# A nanobody against an ADF-H domain protein

The starting design is a 121-residue nanobody, modelled against strands and loops of an ADF-H domain-containing protein from Plakobranchidae. All structures and binding outcomes here are computed predictions, and none comes from an experiment.

Target sequence: MASGVKVVDDVKLAFSNVSINSSSKKKEKLKYGIFKFSEDATQIVVDSTGKKGESENWEYDKLVQNLPANDVRYVAYDFEFLKMDGTPNSKVILVSWCPETSPIKKKMLAASSFNSLKTALGNPDKYLEGDCLSEVDTKAVLDKLQAKEGCNS

Starting design: QVQLVESGGGLVQAGDSLRLSCAASGLTFSGYAMGWFRQAPGREREFVASILDSRRVAYGTDSVKGRFAISRDNAKNTMYLQMNSLKPEDTAVYYCAAADISRGGGRFPYWGQGTQVTVSS

Backbone model:
Amino acid sequence: MASGVKVVDDVKLAFSNVSINSSSKKKEKLKYGIFKFSEDATQIVVDSTGKKGESENWEYDKLVQNLPANDVRYVAYDFEFLKMDGTPNSKVILVSWCPETSPIKKKMLAASSFNSLKTALGNPDKYLEGDCLSEVDTKAVLDKLQAKEGCNS
Amino acid sequence: QVQLVESGGGLVQAGDSLRLSCAASGLTFSGYAMGWFRQAPGREREFVASILDSRRVAYGTDSVKGRFAISRDNAKNTMYLQMNSLKPEDTAVYYCAAADISRGGGRFPYWGQGTQVTVSS
């Protein structure tokens, strides 16, 4: 644990609700969770959550377009996509948003805290990091999820 | 009852364009992934293109990706396949398919009856 940043239980609960794939818990299902550093940068806490269709900004592109231009966020999102054989699938992705103009203390902690977050959430298998929209937008996510022949996914 | 009806097929010459349509009924269209498949005589059915929305599409081969464009209009419950620069090897019966996104499983359970596309040289 390089940073000492603690992932609060509410973040774990939100991620669990984003990860729901059973019909018995459909009412608890979240489409996304957005996480941030606490003011003193000692914790990762919940910034916001949402269900599919609940707000105007629940769709992935609009969600990431509304991320703060000068602060760090982490995003858990239940992303629906098409596999290379044409069939539909979904994966919970974890995104680290760390723009260049973020506070220096948070930028220094961002990578180690992202690793702490991944561990706390059970090591989700699909994640990406970016400091600008083109690194975290729908195209970037699809490139990560849709493997070409000879490419890793 | 889910029904998928293809239209727009026909006989064209190499280099021509065609636009196929698939009209869907008996489903909430926005909740479905939609796809196009084709089958030439004596060959296995092959994947052509599929779509969730304008940002999330997939194409079966590089030759199709550069020439064909899949789209959908949820207000009309219709999916389209724009086929440009057609070649004789595109000759096949083209099938519309649908899968409920929430069900998973990696398959298309609903299929149309197909529309014939014939490209002459």

Residues are numbered sequentially along each chain, without an antibody numbering scheme. The nanobody sits mainly on the target stretch from F79 to P88. In its CDR2 loop, S50, L52 and A58 gather around target L82, while S50 and R56 hydrogen-bond to the target backbone at G86 and E80, respectively. Binder R55 forms a salt bridge with target D61. A33 in CDR1 joins A99 and F108 in CDR3 against target P88, and framework residue F47 covers target D85 and G86.

Each candidate makes one or more swaps in the working design, the best design so far, and is compared with it.

1. I51R, R55Y, A99L and R107L together send computed binding sharply down. No reliable pose emerges, so only the old contacts offer clues. Losing the charge opposite target D61 or crowding target P88 with leucine could be responsible, but the effects cannot be separated.

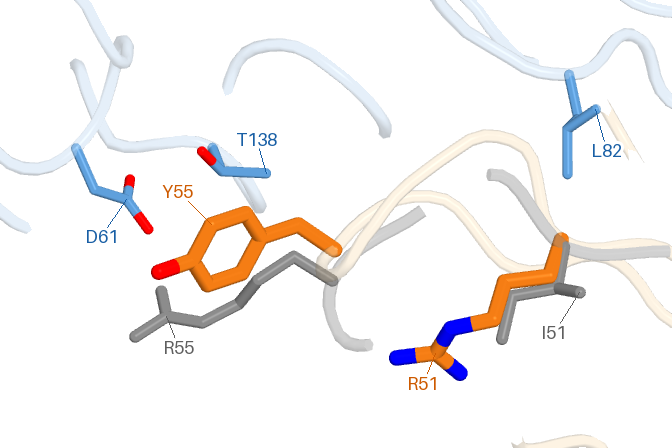
R55Y and I51R on the earlier pose, with old side chains gray, new ones orange, and target D61, L82 and T138 blue. In every panel, a dashed line is a polar contact in that particular model; the text counts only contacts that most of the models share.

2. With L52V, computed binding goes down steeply. Leucine lies across target E80, F81 and L82, whereas the valine candidate cannot be placed with confidence. Both are hydrophobic, so leucine's extra reach or different branching probably matters.

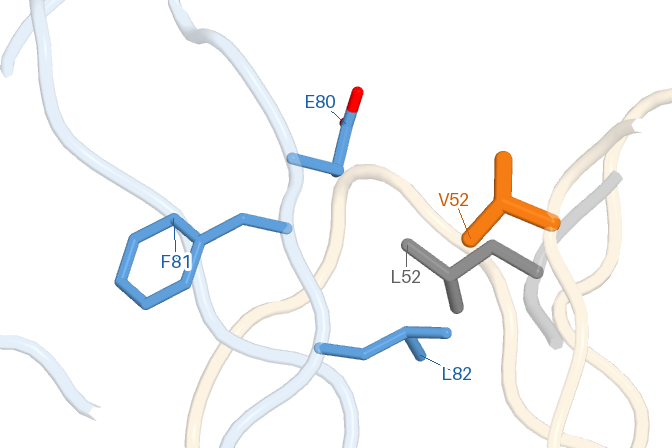
L52V beside target E80, F81 and L82.

3. A33Y takes computed binding far down. Alanine's methyl group rests against target P88, and with tyrosine the pose becomes uncertain. There may be no room for a ring where a methyl already makes contact.

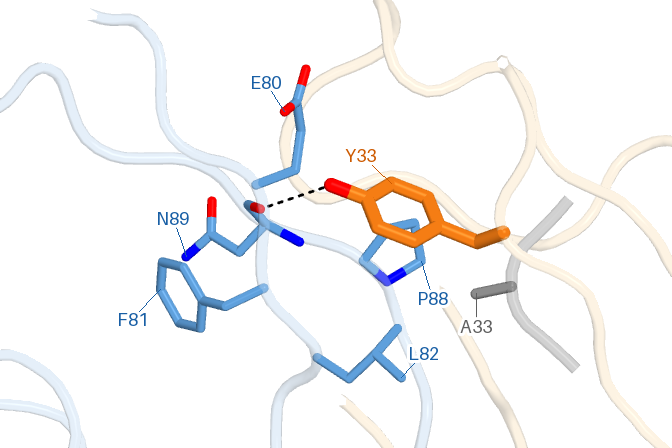
A33Y with target E80, F81, L82, P88 and N89.

4. After R55G, computed binding goes down sharply, with no dependable pose. Glycine cannot keep the salt bridge to target D61, and it may also loosen CDR2. Either effect could contribute.

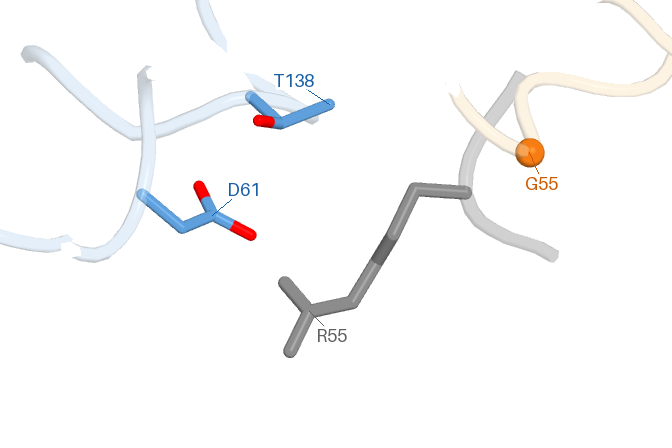
R55G on the earlier pose, near target D61 and T138.

5. Combining S50F, R55F, A99I and G106S drives computed binding far down. The model finds no convincing placement. Phenylalanine cannot reproduce a serine hydroxyl's hydrogen bond, which puts the link to target G86 at risk. The group also removes the charge facing target D61 and adds bulk near P88, leaving several possible causes.

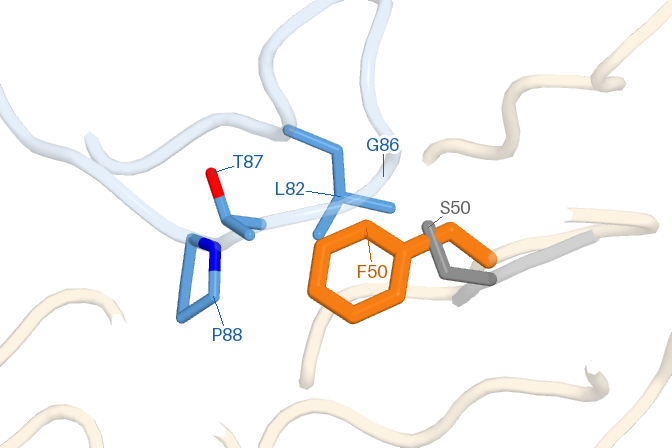
S50F on the earlier pose, with target L82, G86, T87 and P88.

6. R56H brings computed binding down. Arginine lies against target F79, E80 and L142 and bonds to the E80 backbone. In the shifted pose, histidine only grazes target L82 and N152, suggesting that it lacks the reach for that job.

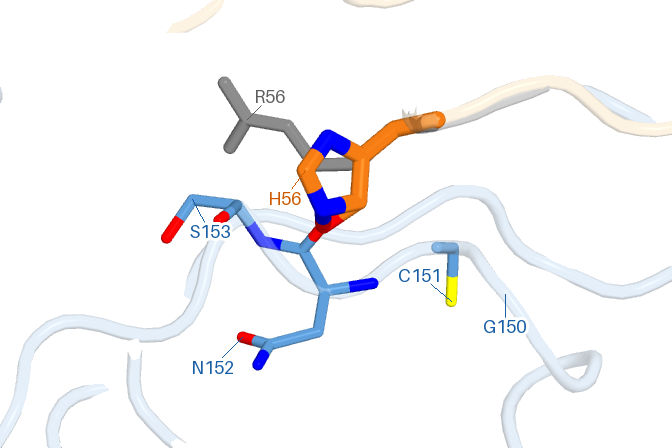
R56H with target G150, C151, N152 and S153.

7. With Y59F, computed binding goes up, and this candidate becomes the working design. Removing the hydroxyl trades a faint contact with target M84 for one with N152. Binder A58 gains packing against target N152, while binder R56 loses it against target F79. These mixed changes do not clearly explain the gain.

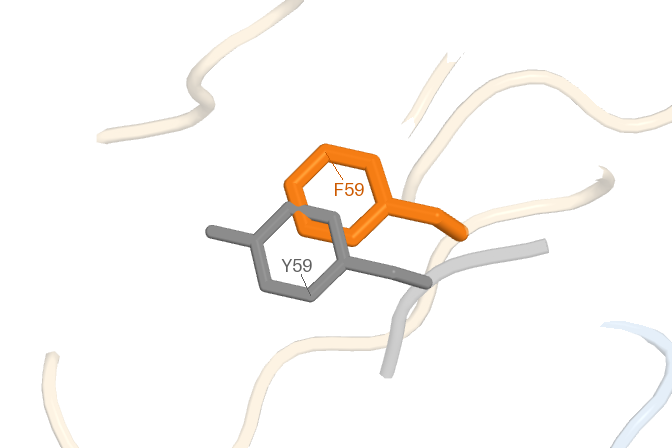
Y59F, with no target residue near enough to draw.

8. F59E, I101Q, G105Q and G106S send computed binding steeply down and leave the pose unresolved. Isoleucine's packing against target E80 may be lost, and replacing the glycines near target P88 may restrict the shape of CDR3. No single swap can be blamed.

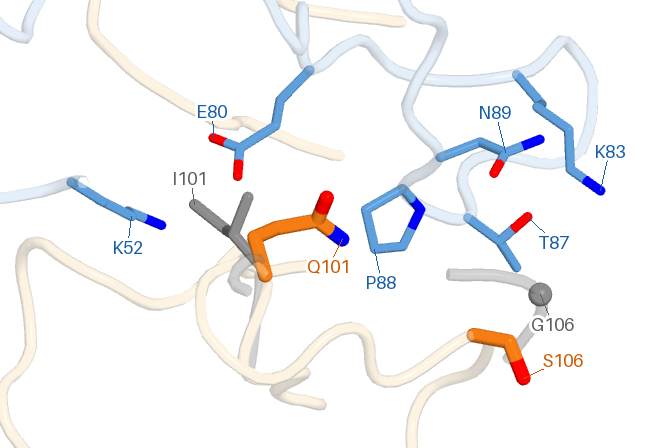
G106S and I101Q on the earlier pose, with target residues including E80, T87 and P88.

9. F108M moves computed binding down. The phenyl ring covers target G86, T87 and P88, but methionine meets target N115 in a different pose. A flat ring probably holds this loop better than a flexible chain does.

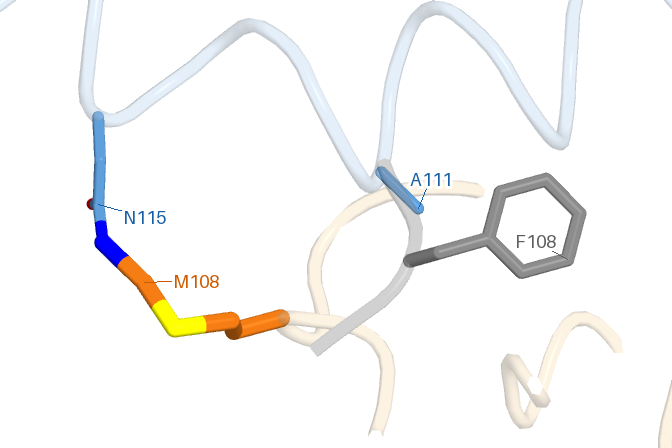
F108M with target A111 and N115.

10. With D53Y, computed binding goes up, and the swap is kept. Aspartate has no lasting target contact, whereas tyrosine settles against target W58, a plausible gain from aromatic packing. As the pose shifts, the binder's S30 backbone bonds to target K52, binder R56 regains target F79, and binder D100 meets target S23. The salt bridge from binder R55 to target D61 disappears, so this pose apparently does not need it.

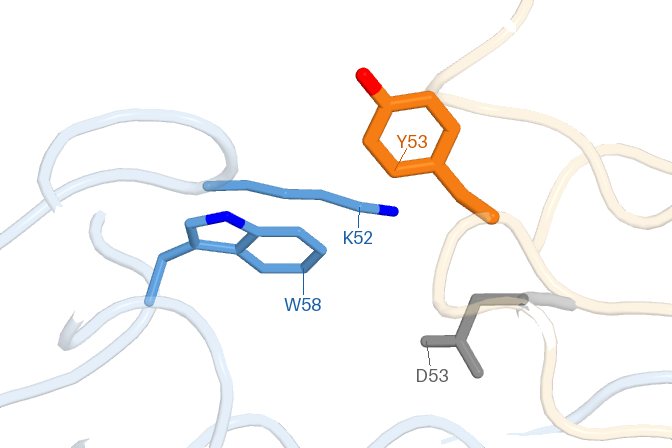
D53Y beside target K52 and W58.

11. T28L leaves computed binding about level and is not carried forward. Threonine only brushes target K25, and leucine finds no steady partner, as might be expected at the interface edge. Hydrogen bonds from the binder's I101 backbone to target S23 also vanish, without an evident cost.

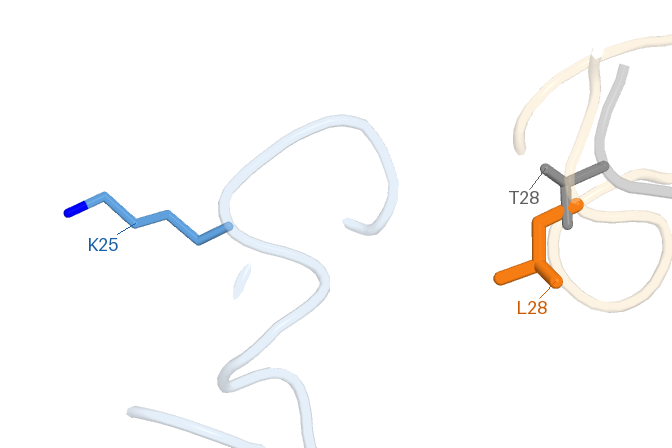
T28L near target K25.

12. G105S sends computed binding far down, and no trustworthy pose remains. Glycine's marginal contact with target P88 does not explain so large a loss. CDR3 may need a backbone conformation here that glycine adopts more easily than other residues.

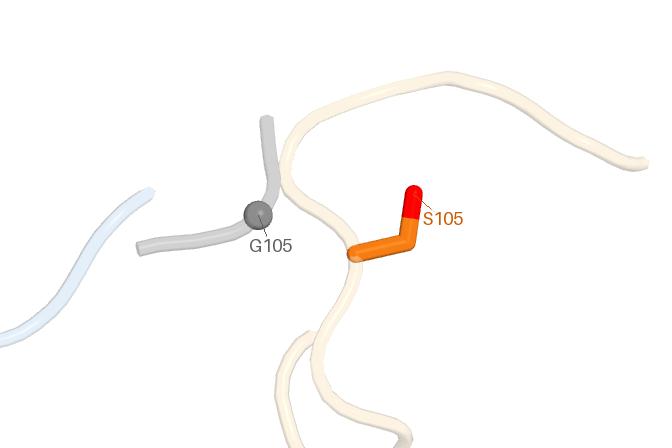
G105S on the earlier pose, with no target residue close enough to show.

13. With Y53H, V57T, G105P and F108E, computed binding goes down sharply. The complex cannot be modelled with confidence. Glutamate puts a charge where a ring covered target G86 to P88, and proline constrains CDR3. The other swaps alter residues touching target W58, G150 and C151, so the cause remains open.

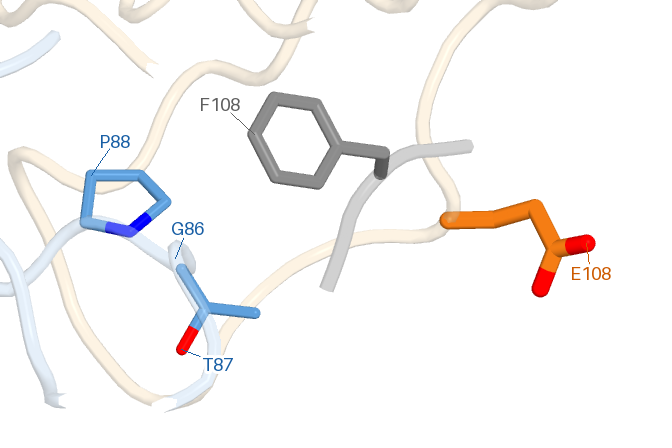
F108E on the earlier pose, against target G86, T87 and P88.

14. R56E, V57P, D100N and R103Y together bring computed binding down. In a shifted pose, binder position 56 loses its bond to target E80, and position 103 its salt bridge to target D78. Proline, which has no backbone NH, does not retain valine's bond to target G150. New contacts, including binder N100 with target K52 and binder Y103 with target S22, S23 and K26, apparently fail to compensate.

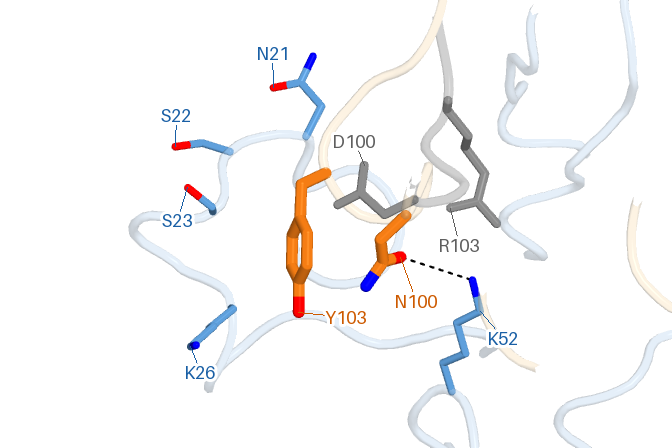
R103Y and D100N with target N21, S22, S23, K26 and K52.

15. V57T, I101V, G106H and F108Y together take computed binding up, and all enter the working design. Binder Y108 keeps a ring against target G86 and P88 and adds a hydrogen bond to the G86 backbone. Binder V101 retains backbone pairing with target S23 and extends its packing to N89, while binder H106 stays in only light contact. These gains may outweigh the losses, which include position 57's bond to target G150 and binder R103's salt bridge. No swap can be credited alone.

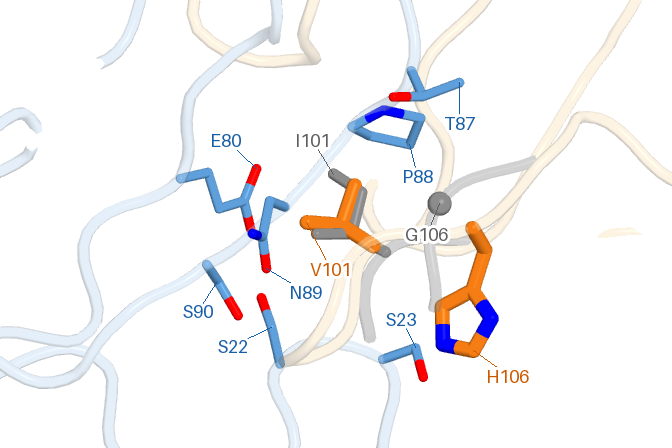
I101V and G106H with target residues including S23, E80, P88 and N89.

16. After G31S, computed binding goes down. Glycine and serine both just skim target K52, so the contacts give no explanation. A preference for glycine in the CDR1 backbone is one possibility.

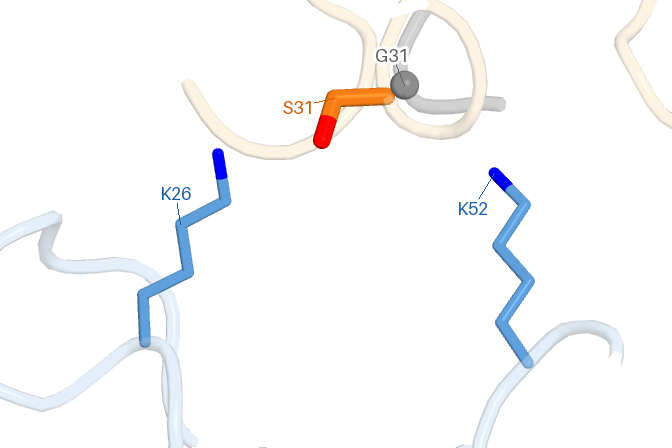
G31S near target K26 and K52.

17. T57Y, V101L, G105L and Y108N push computed binding far down. The nanobody takes a different pose, in which N108 has no stable contact, L101 lacks the pairing with target S23, and L105 lacks the bond to target N89. Binder Y57 gains a backbone bond to target C151, seemingly too little to offset the disruption of CDR3.

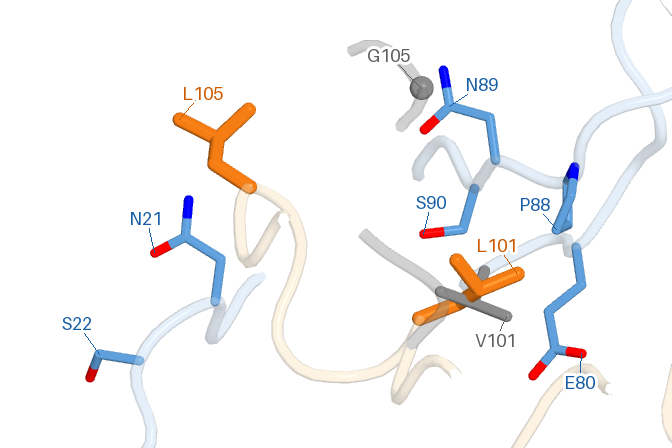
V101L and G105L with target N21, S22, E80, P88, N89 and S90.

18. With G31I, computed binding goes down. Isoleucine packs against target K52 and bonds to it through its backbone, and binder D100 gains a salt bridge to the same lysine. However, binder S30 loses its bond to K52, and binder A99 and D100 lose packing against target P88 and S23, respectively. Together with G31S, this suggests that glycine suits the loop even when a larger residue adds local contact.

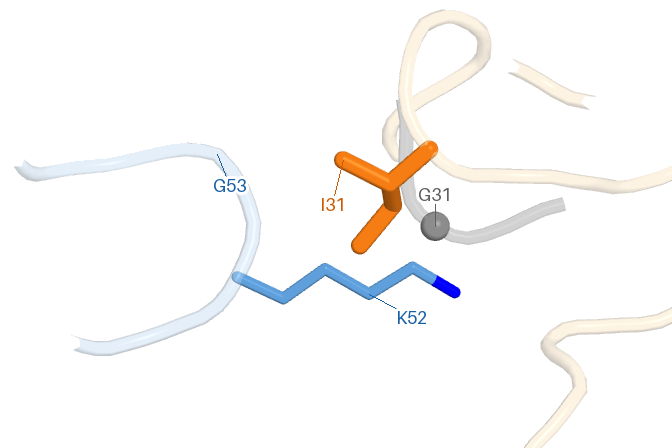
G31I beside target K52 and G53.

The best design is candidate 15, which carries D53Y, V57T, Y59F, I101V, G106H and F108Y. Its computed binding is far above that of the start, and its interface is predicted with confidence.

Final design: QVQLVESGGGLVQAGDSLRLSCAASGLTFSGYAMGWFRQAPGREREFVASILYSRRTAFGTDSVKGRFAISRDNAKNTMYLQMNSLKPEDTAVYYCAAADVSRGGHRYPYWGQGTQVTVSS

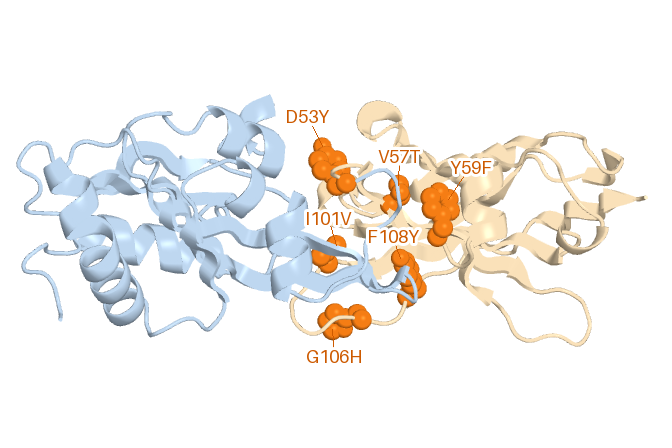
The final complex, with the target pale blue, the binder pale orange, and side chains that differ from the start as orange spheres.

Against this target, the predictions favor a binder that fits closely along target F79 to S90 and hydrogen-bonds to its backbone. In CDR2, that means leucine at 52 against target E80 to L82 and a long arginine at 56 reaching the E80 backbone, with binder S50 bonding to target G86. Tyrosine at 53 extends the interface to target K52 and W58. Around target P88, the favored arrangement has small alanines at binder positions 33 and 99 and an aromatic ring at 108, where tyrosine also supplies a hydrogen bond. Binder residues 100 to 105 add bonds to target S19, S23, N89 and S90, many through their own backbone. The evidence for positions 50 and 99, and for tyrosine over phenylalanine at 108, comes only from grouped swaps.

The predictions also favor phenylalanine at binder position 59 and keeping R55, although the final contacts explain neither. They disfavor bulk at 33, shorter side chains at 52 and 56, loss of the ring at 108, and replacement of the glycines at 31 and 105.